Designing a nanobody against ribosomal protein S8

The site on 30S ribosomal protein S8 poses a problem of mixed chemistry. A helix lies beside a stretch of beta sheet, and oily side chains sit among charged and polar ones. A binder has to cover the former without leaving the latter cut off from both water and hydrogen-bond partners.

The target sequence is MRHDILADVLSSLRNADHVGKKETITPASKLAKEILIILQKNEYIGNFELVENRKGNMFKIELFGKINKCGVIKPRFSVKADGYERFERRFLPSSGVGMLIVSTSKGILPFTEAKKLNIGGKLLAFIY

The starting nanobody is QVQLVETGGGLVQTGGSLRLSCKASGRTELILLMGWFRQAPGKERDFVAKIITFAPRPTYADSVKGRFTISRDNASNMVYLLMNNLKPEDTAVYYCAAMRSVSYRSNSPEAWSYWGQGTQVTVSS

Predicted starting complex, target first:
Amino acid sequence: MRHDILADVLSSLRNADHVGKKETITPASKLAKEILIILQKNEYIGNFELVENRKGNMFKIELFGKINKCGVIKPRFSVKADGYERFERRFLPSSGVGMLIVSTSKGILPFTEAKKLNIGGKLLAFIY
Amino acid sequence: QVQLVETGGGLVQTGGSLRLSCKASGRTELILLMGWFRQAPGKERDFVAKIITFAPRPTYADSVKGRFTISRDNASNMVYLLMNNLKPEDTAVYYCAAMRSVSYRSNSPEAWSYWGQGTQVTVSS
């Protein structure tokens, strides 16, 4: 069943990157676009491109072998601006390693940017 | 297939302003990045500005930061380059460009798939 596009995207990235593939193809979505920009900016992935196939629009995503682990966070925990450290310890291997991705009133952001803006949100995903 | 048409070029005095427009038509739903390049006589095409089509995230060449503004109208598939405080060294043919990817290497013209025919901008002393 494919009811969570973000989970599918992150699983594809993790699985393909772990076996050393240079690229992977995932379903395209509005949420996936926003996540992929963040991942690229933080050097977890390379370039990504829209491609078409019979099943609709897909992303072709360049991989660098830089993903140790990633996944969706379920449930999407609400977090206050001063509450990120608890979830950092829970989902990330150590302080300053990896990132949490957060849906905020200012858009989808890494948690370090949300902290700088002094805003909370709902946790979407982790990657390291 | 994507077609790009630039308008708005012309002659302007140093310190003046112009606004370039680029209309995209065809399979525009496939475009993730749009931008502007320029080519002075005898030079290669140089990056000017780019914008992600689904987020307001512009990037500028250092030589135009603070003077040029790129923007996009999603409804009309238009991309604009507002050029203020123009200098003689801004004289060039300006090209609109588009691509299906988001790439770190998009400051290089070789990364771009679709190009307009160009519009001349001349800045007189």

Residues are numbered sequentially along each chain, not by an antibody scheme. Every mutation is in the nanobody, whose binding loops are CDR1, CDR2 and CDR3. All structures and outcomes here come from computer prediction, and none has been measured.

What happens with R27I and S103W together? Arg27 in CDR1 forms a salt bridge with target Glu52, and Ser103 in CDR3 hydrogen-bonds to target Asn47. The pair is predicted to be harmful and is dropped. The nanobody can no longer be placed reliably, perhaps because of the lost charge, the bulky tryptophan, or both.

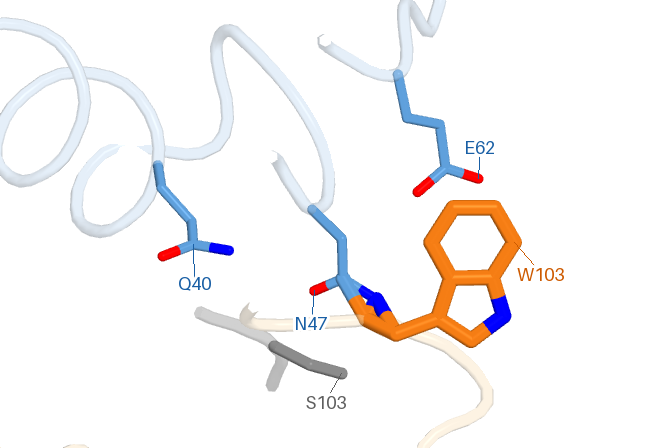
S103W, with the old side chain in gray, the new one in orange, and target Gln40, Asn47 and Glu62 in blue. In every panel, a dashed line is a polar contact in that particular model; only those that persist from model to model count as bonds in the text.

How about I52K with R100L? Ile52 in CDR2 rests against target Ile37, while Arg100 in CDR3 hydrogen-bonds to the backbone of target Leu50. The calculation disfavors this step, so the starting design stays. No dependable arrangement emerges. A charged lysine beside oily Ile37 is a plausible cause, though it is not tested alone.

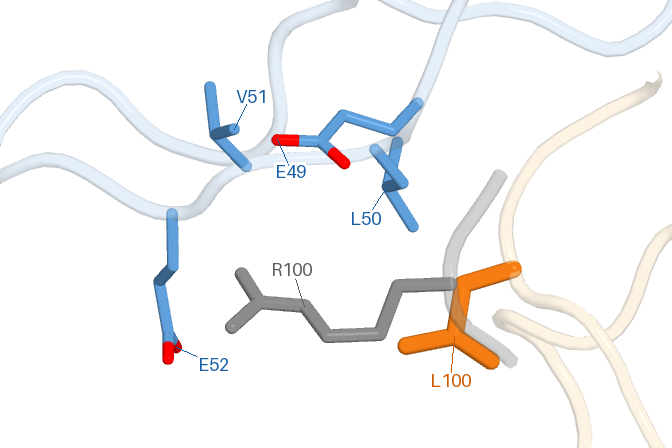
R100L beside target Glu49, Leu50, Val51 and Glu52.

What does E29Y do? Glu29 in CDR1 only grazes target Leu50. The variant is a poorer predicted binder and is set aside. Its position on the target is uncertain, and so faint an original contact does not explain why.

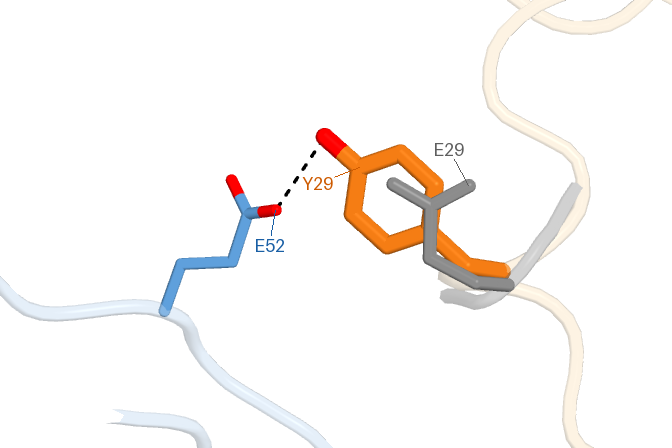
E29Y near target Glu52.

And S103N on its own? Ser103 both touches and hydrogen-bonds to target Asn47. Predicted affinity rises, making this the best design so far. Asn103 still lies against Asn47, but without the hydrogen bond. The somewhat larger amide may simply fit that surface better.

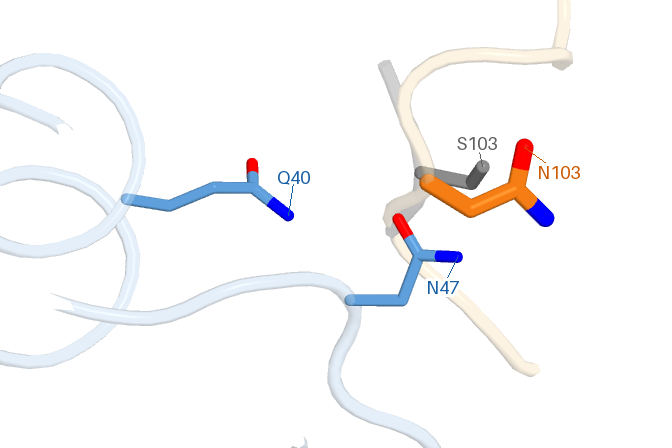
S103N with target Gln40 and Asn47.

What comes of A55L plus Y104L? Ala55 in CDR2 has no consistent partner, and the backbone of Tyr104 in CDR3 hydrogen-bonds to target Asn47. The pair is predicted to be beneficial, and both are carried forward. Leu55 reaches target Ile37, and Leu104 settles against target Gln40. Better coverage of the helix is a likely reason, but either leucine could be responsible.

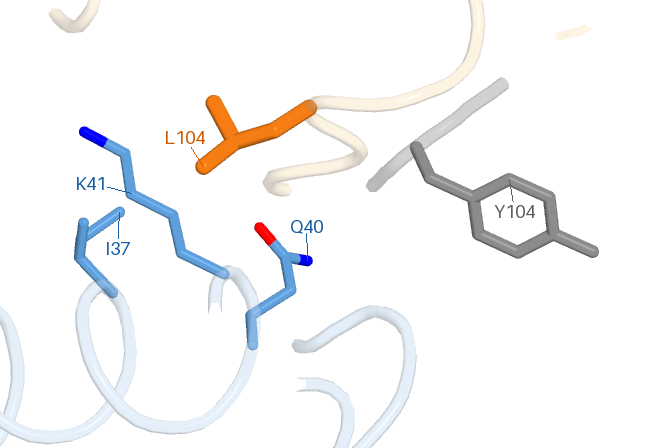
Y104L in an overlay of the two binders, with target Ile37, Gln40 and Lys41.

What if L55Y is combined with S101N? Leu55 contacts target Ile37, and Ser101 in CDR3 sits against target Glu49. Predicted affinity falls sharply, and neither is kept. The complex has no trustworthy geometry. Both replacements are larger, so crowding at either position is possible.

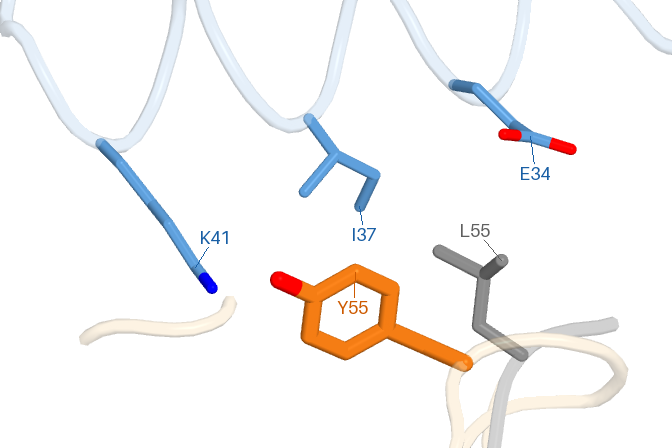
L55Y in an overlay of the two binders, with target Glu34, Ile37 and Lys41.

How does N107R fare? Asn107 in CDR3 makes no lasting contact with the target. The mutation is predicted to be helpful and joins the best design so far. Arg107 finds no regular partner either, so contacts do not explain the gain. Longer-range attraction to the site's glutamates is one guess.

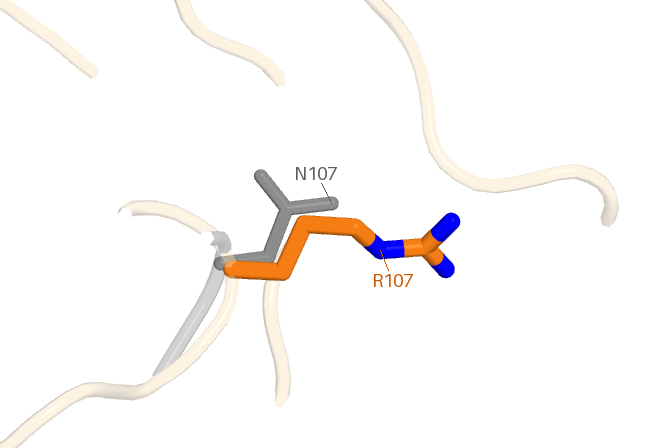
N107R, with no target residue close enough to draw.

What about R100I with N103L? Arg100 pairs backbone to backbone with target Leu50, and Asn103 leans on target Asn47. This step is strongly disfavored by the calculation and is discarded. No clear binding mode remains. Isoleucine, which branches close to the main chain, might disturb the pairing, or leucine might suit polar Asn47 poorly.

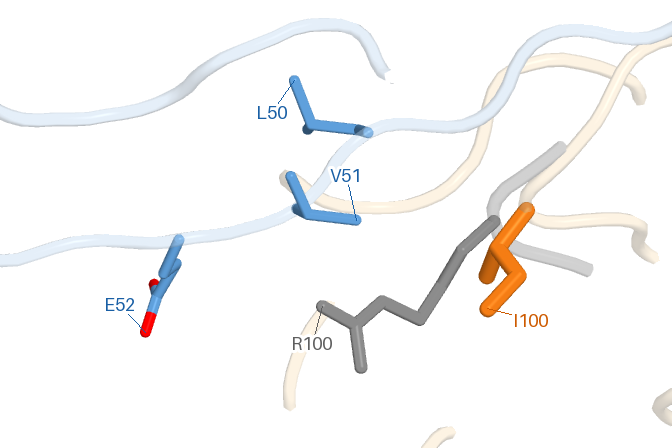
R100I alongside target Leu50, Val51 and Glu52.

What does R100S do alone? It shortens the same arginine, whose backbone bonds to target Leu50. The change is predicted to be neutral, and the best design so far keeps Arg100. Serine preserves the backbone hydrogen bond, suggesting that the main chain matters more here than the positive charge.

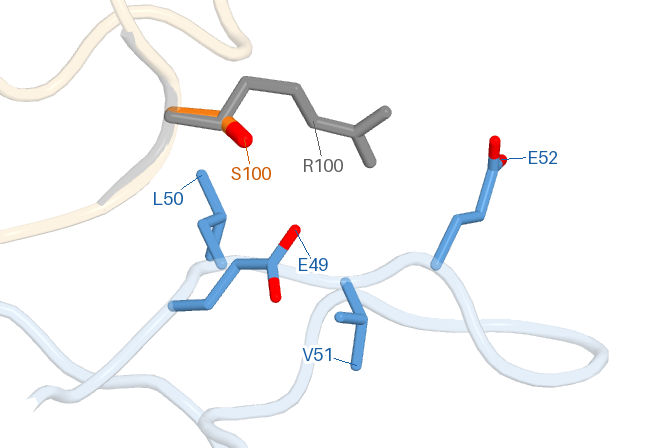
R100S next to target Glu49, Leu50, Val51 and Glu52.

What follows from shortening two CDR1 residues with E29D and L30A? Both brush target Leu50, and Leu30 also skims target Glu52 and Asn57. The result is a poorer predicted binder and is not kept. The new residues still graze Leu50, but nearby binder Leu32 loses its contact with target Phe48. One or both original residues may help hold the loop in position.

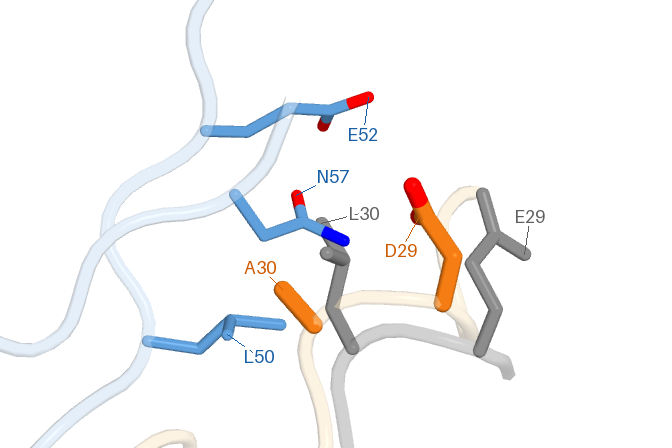
L30A and E29D with target Leu50, Glu52 and Asn57.

How do I52L and A111V perform? Ile52 lies against target Ile37, while Ala111 in CDR3 has no stable target contact. The pair is favored by the calculation, and both are adopted. Leu52 still meets Ile37, and Val111 remains without a partner. Leucine's shape may fit the helix better, or valine may steady CDR3, but the contacts cannot decide.

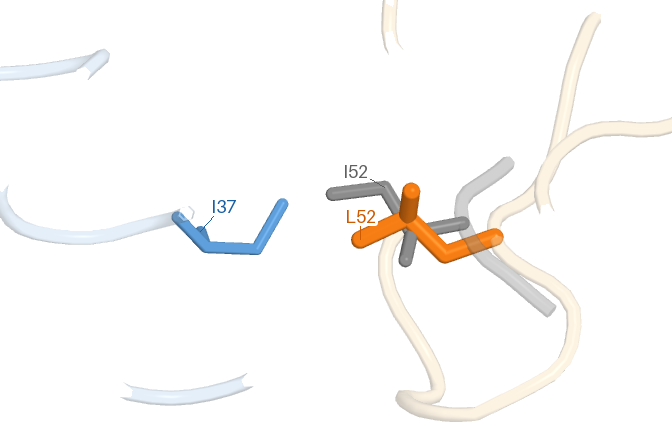
I52L beside target Ile37.

What is the effect of L32R? Leu32 in CDR1 nestles against target Phe48 and Leu50. The mutation is predicted to be highly deleterious, so leucine stays. The nanobody has no convincing placement, probably because this hydrophobic patch cannot compensate arginine for the water it would have to shed.

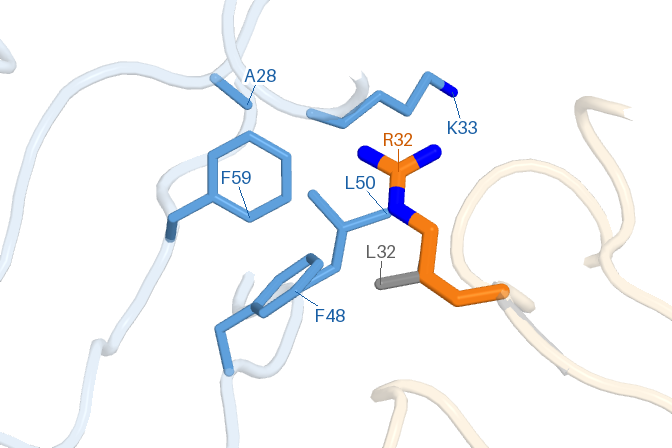
L32R in an overlay of the two binders, with target residues including Phe48, Leu50 and Phe59.

Where do R57W and N103R lead? Arg57 in CDR2 by now only brushes target Ile37, and Asn103 contacts target Asn47. Together they are predicted to be harmless, but they are not carried forward. Trp57 covers target Ile37 and Lys41, and Arg103 stays against Asn47. Binder Leu104 trades its contacts with target Gly46 and Asn47 for a touch on Lys41 and a backbone hydrogen bond to target Gln40. Gains and losses may cancel.

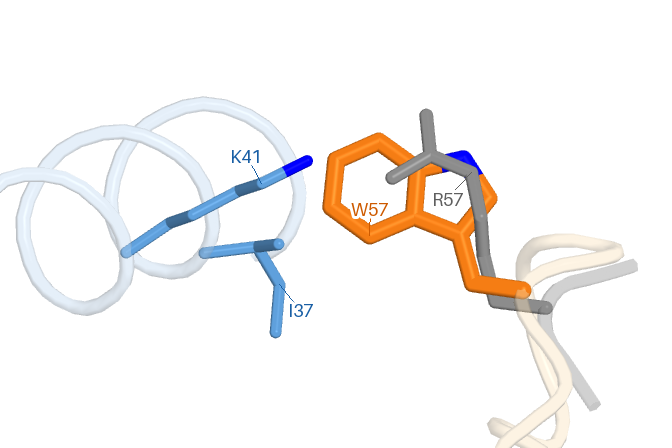
R57W with target Ile37 and Lys41.

What does S101H bring? Ser101 sits against target Glu49, between binder residues that pair with the target's backbone. Predicted affinity drops steeply, and serine is retained. His101 still touches Glu49, so the contacts offer no direct explanation. A tight space would fit both this result and the earlier step containing S101N.

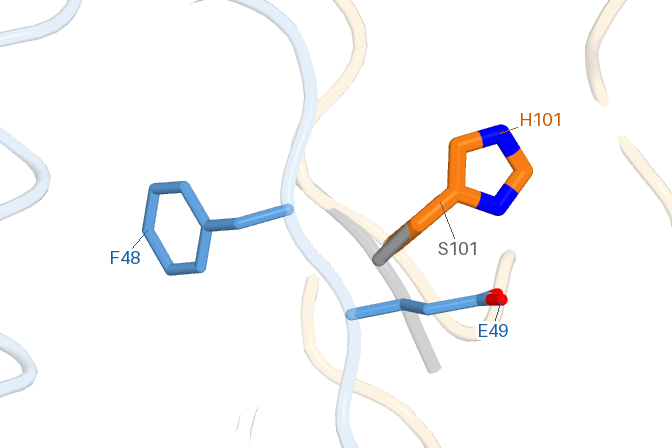
S101H near target Phe48 and Glu49.

And P58T? Pro58 in CDR2 has no regular contact with the target. The mutation is predicted to be neutral and is left out. Threonine makes no steady contact either, and the loop apparently does not depend on proline's rigidity.

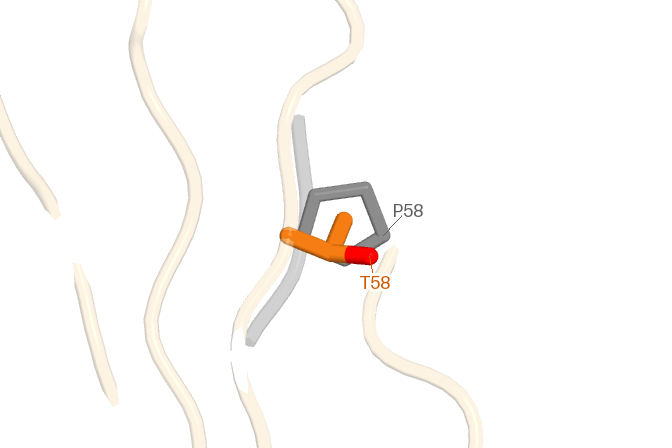
P58T, with no target residue within drawing distance.

What happens with V102G? Val102 in CDR3 fits against target Ile37 and Phe48, while its backbone hydrogen-bonds to target Gln40 and to the backbone of Phe48. The variant is a far poorer predicted binder and is rejected. Its docking is unresolved. Glycine removes the side chain linking helix and strand, and its flexibility may also loosen the backbone bonds.

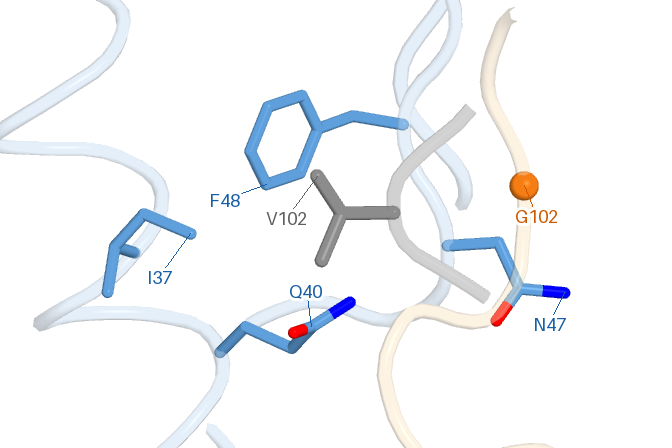
V102G in an overlay of the two binders, with target Ile37, Gln40, Asn47 and Phe48.

How does M34A with R100P turn out? Met34 in CDR1 has no persistent target contact. Arg100 hydrogen-bonds to the backbone of target Leu50 and now also forms a salt bridge with target Glu49. Predicted affinity is about unchanged, and the best design so far stands. Pro100 rests on Glu49 and keeps the backbone pairing. Since proline has no backbone NH to donate, that bond presumably uses its carbonyl oxygen.

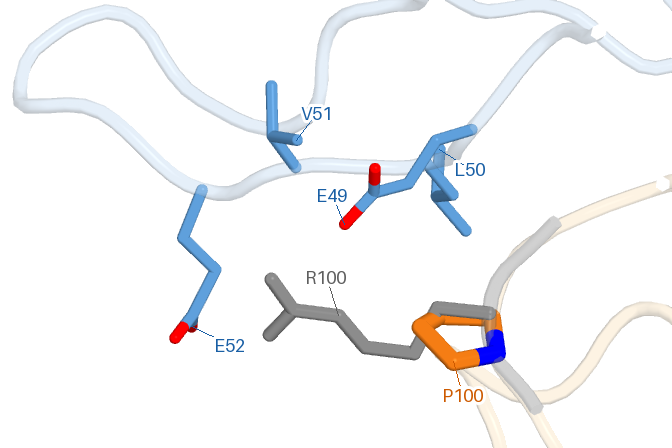
R100P with target Glu49, Leu50, Val51 and Glu52.

What about R27I with L55S? Arg27 pairs with the charge of target Glu52, and Leu55 at this point lies against target Glu34. The step is predicted to be deleterious and is dropped. Ile27 finds no steady partner and Ser55 hardly reaches Glu34, although binder Arg57 gains a salt bridge to Glu34 and a contact with target Ile37. These gains seem not to repay the losses, whose separate costs are unknown.

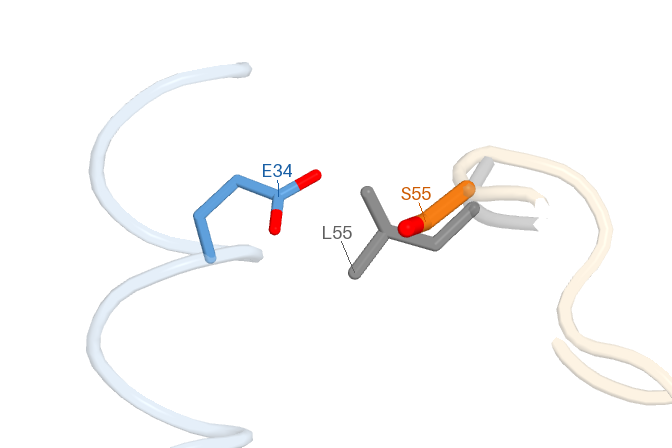
L55S beside target Glu34.

The best design overall carries I52L, A55L, S103N, Y104L, N107R and A111V. It is a far better predicted binder than the starting nanobody, and its interface is modelled with confidence.

Its sequence is QVQLVETGGGLVQTGGSLRLSCKASGRTELILLMGWFRQAPGKERDFVAKILTFLPRPTYADSVKGRFTISRDNASNMVYLLMNNLKPEDTAVYYCAAMRSVNLRSRSPEVWSYWGQGTQVTVSS

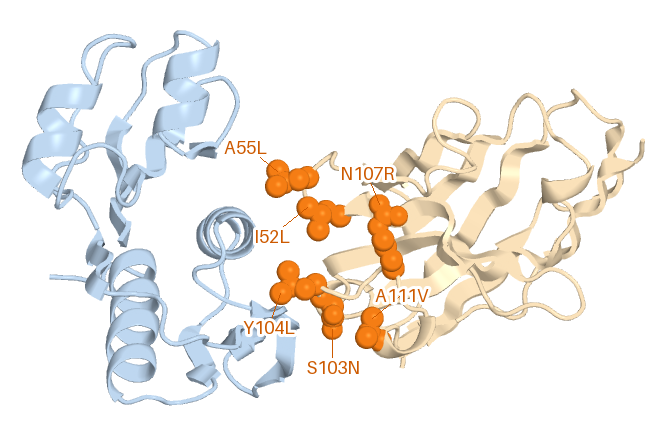
The whole final complex, with the target in pale blue, the binder in pale orange, and side chains that differ from the start as orange spheres.

For this target, the predictions favor a CDR3 that runs along the exposed strand, with binder positions 100 and 102 pairing with the backbones of target Leu50 and Phe48. Position 102 does much better with valine than with glycine, and position 101 appears to need something as small as serine. Position 100 accepts arginine, serine or proline, while leucine and isoleucine appear there only in disfavored pairs. Asparagine is preferred to serine at 103, facing target Asn47. Binder Leu104 covers target Gln40, Gly46 and Phe64, and its backbone bonds to Asn47.

Around that loop, the favored design is mostly hydrophobic. Binder Leu32 covers target Phe48 and Leu50, binder Leu52 and the untested Phe54 meet target Ile37, and binder Leu55 lies against target Glu34. Binder Arg27 supplies a counter-charge to target Glu52 and seems worth keeping, although it is only ever replaced alongside another mutation.

The predictions argue most clearly against arginine at binder position 32, histidine at 101 and glycine at 102. They also discourage tyrosine at 29, shortening 29 and 30 together and, less certainly, lysine at 52. Overall, they favor keeping the backbone pairing intact, meeting oily patches with oily side chains, and placing charges where they can reach water or an opposite charge.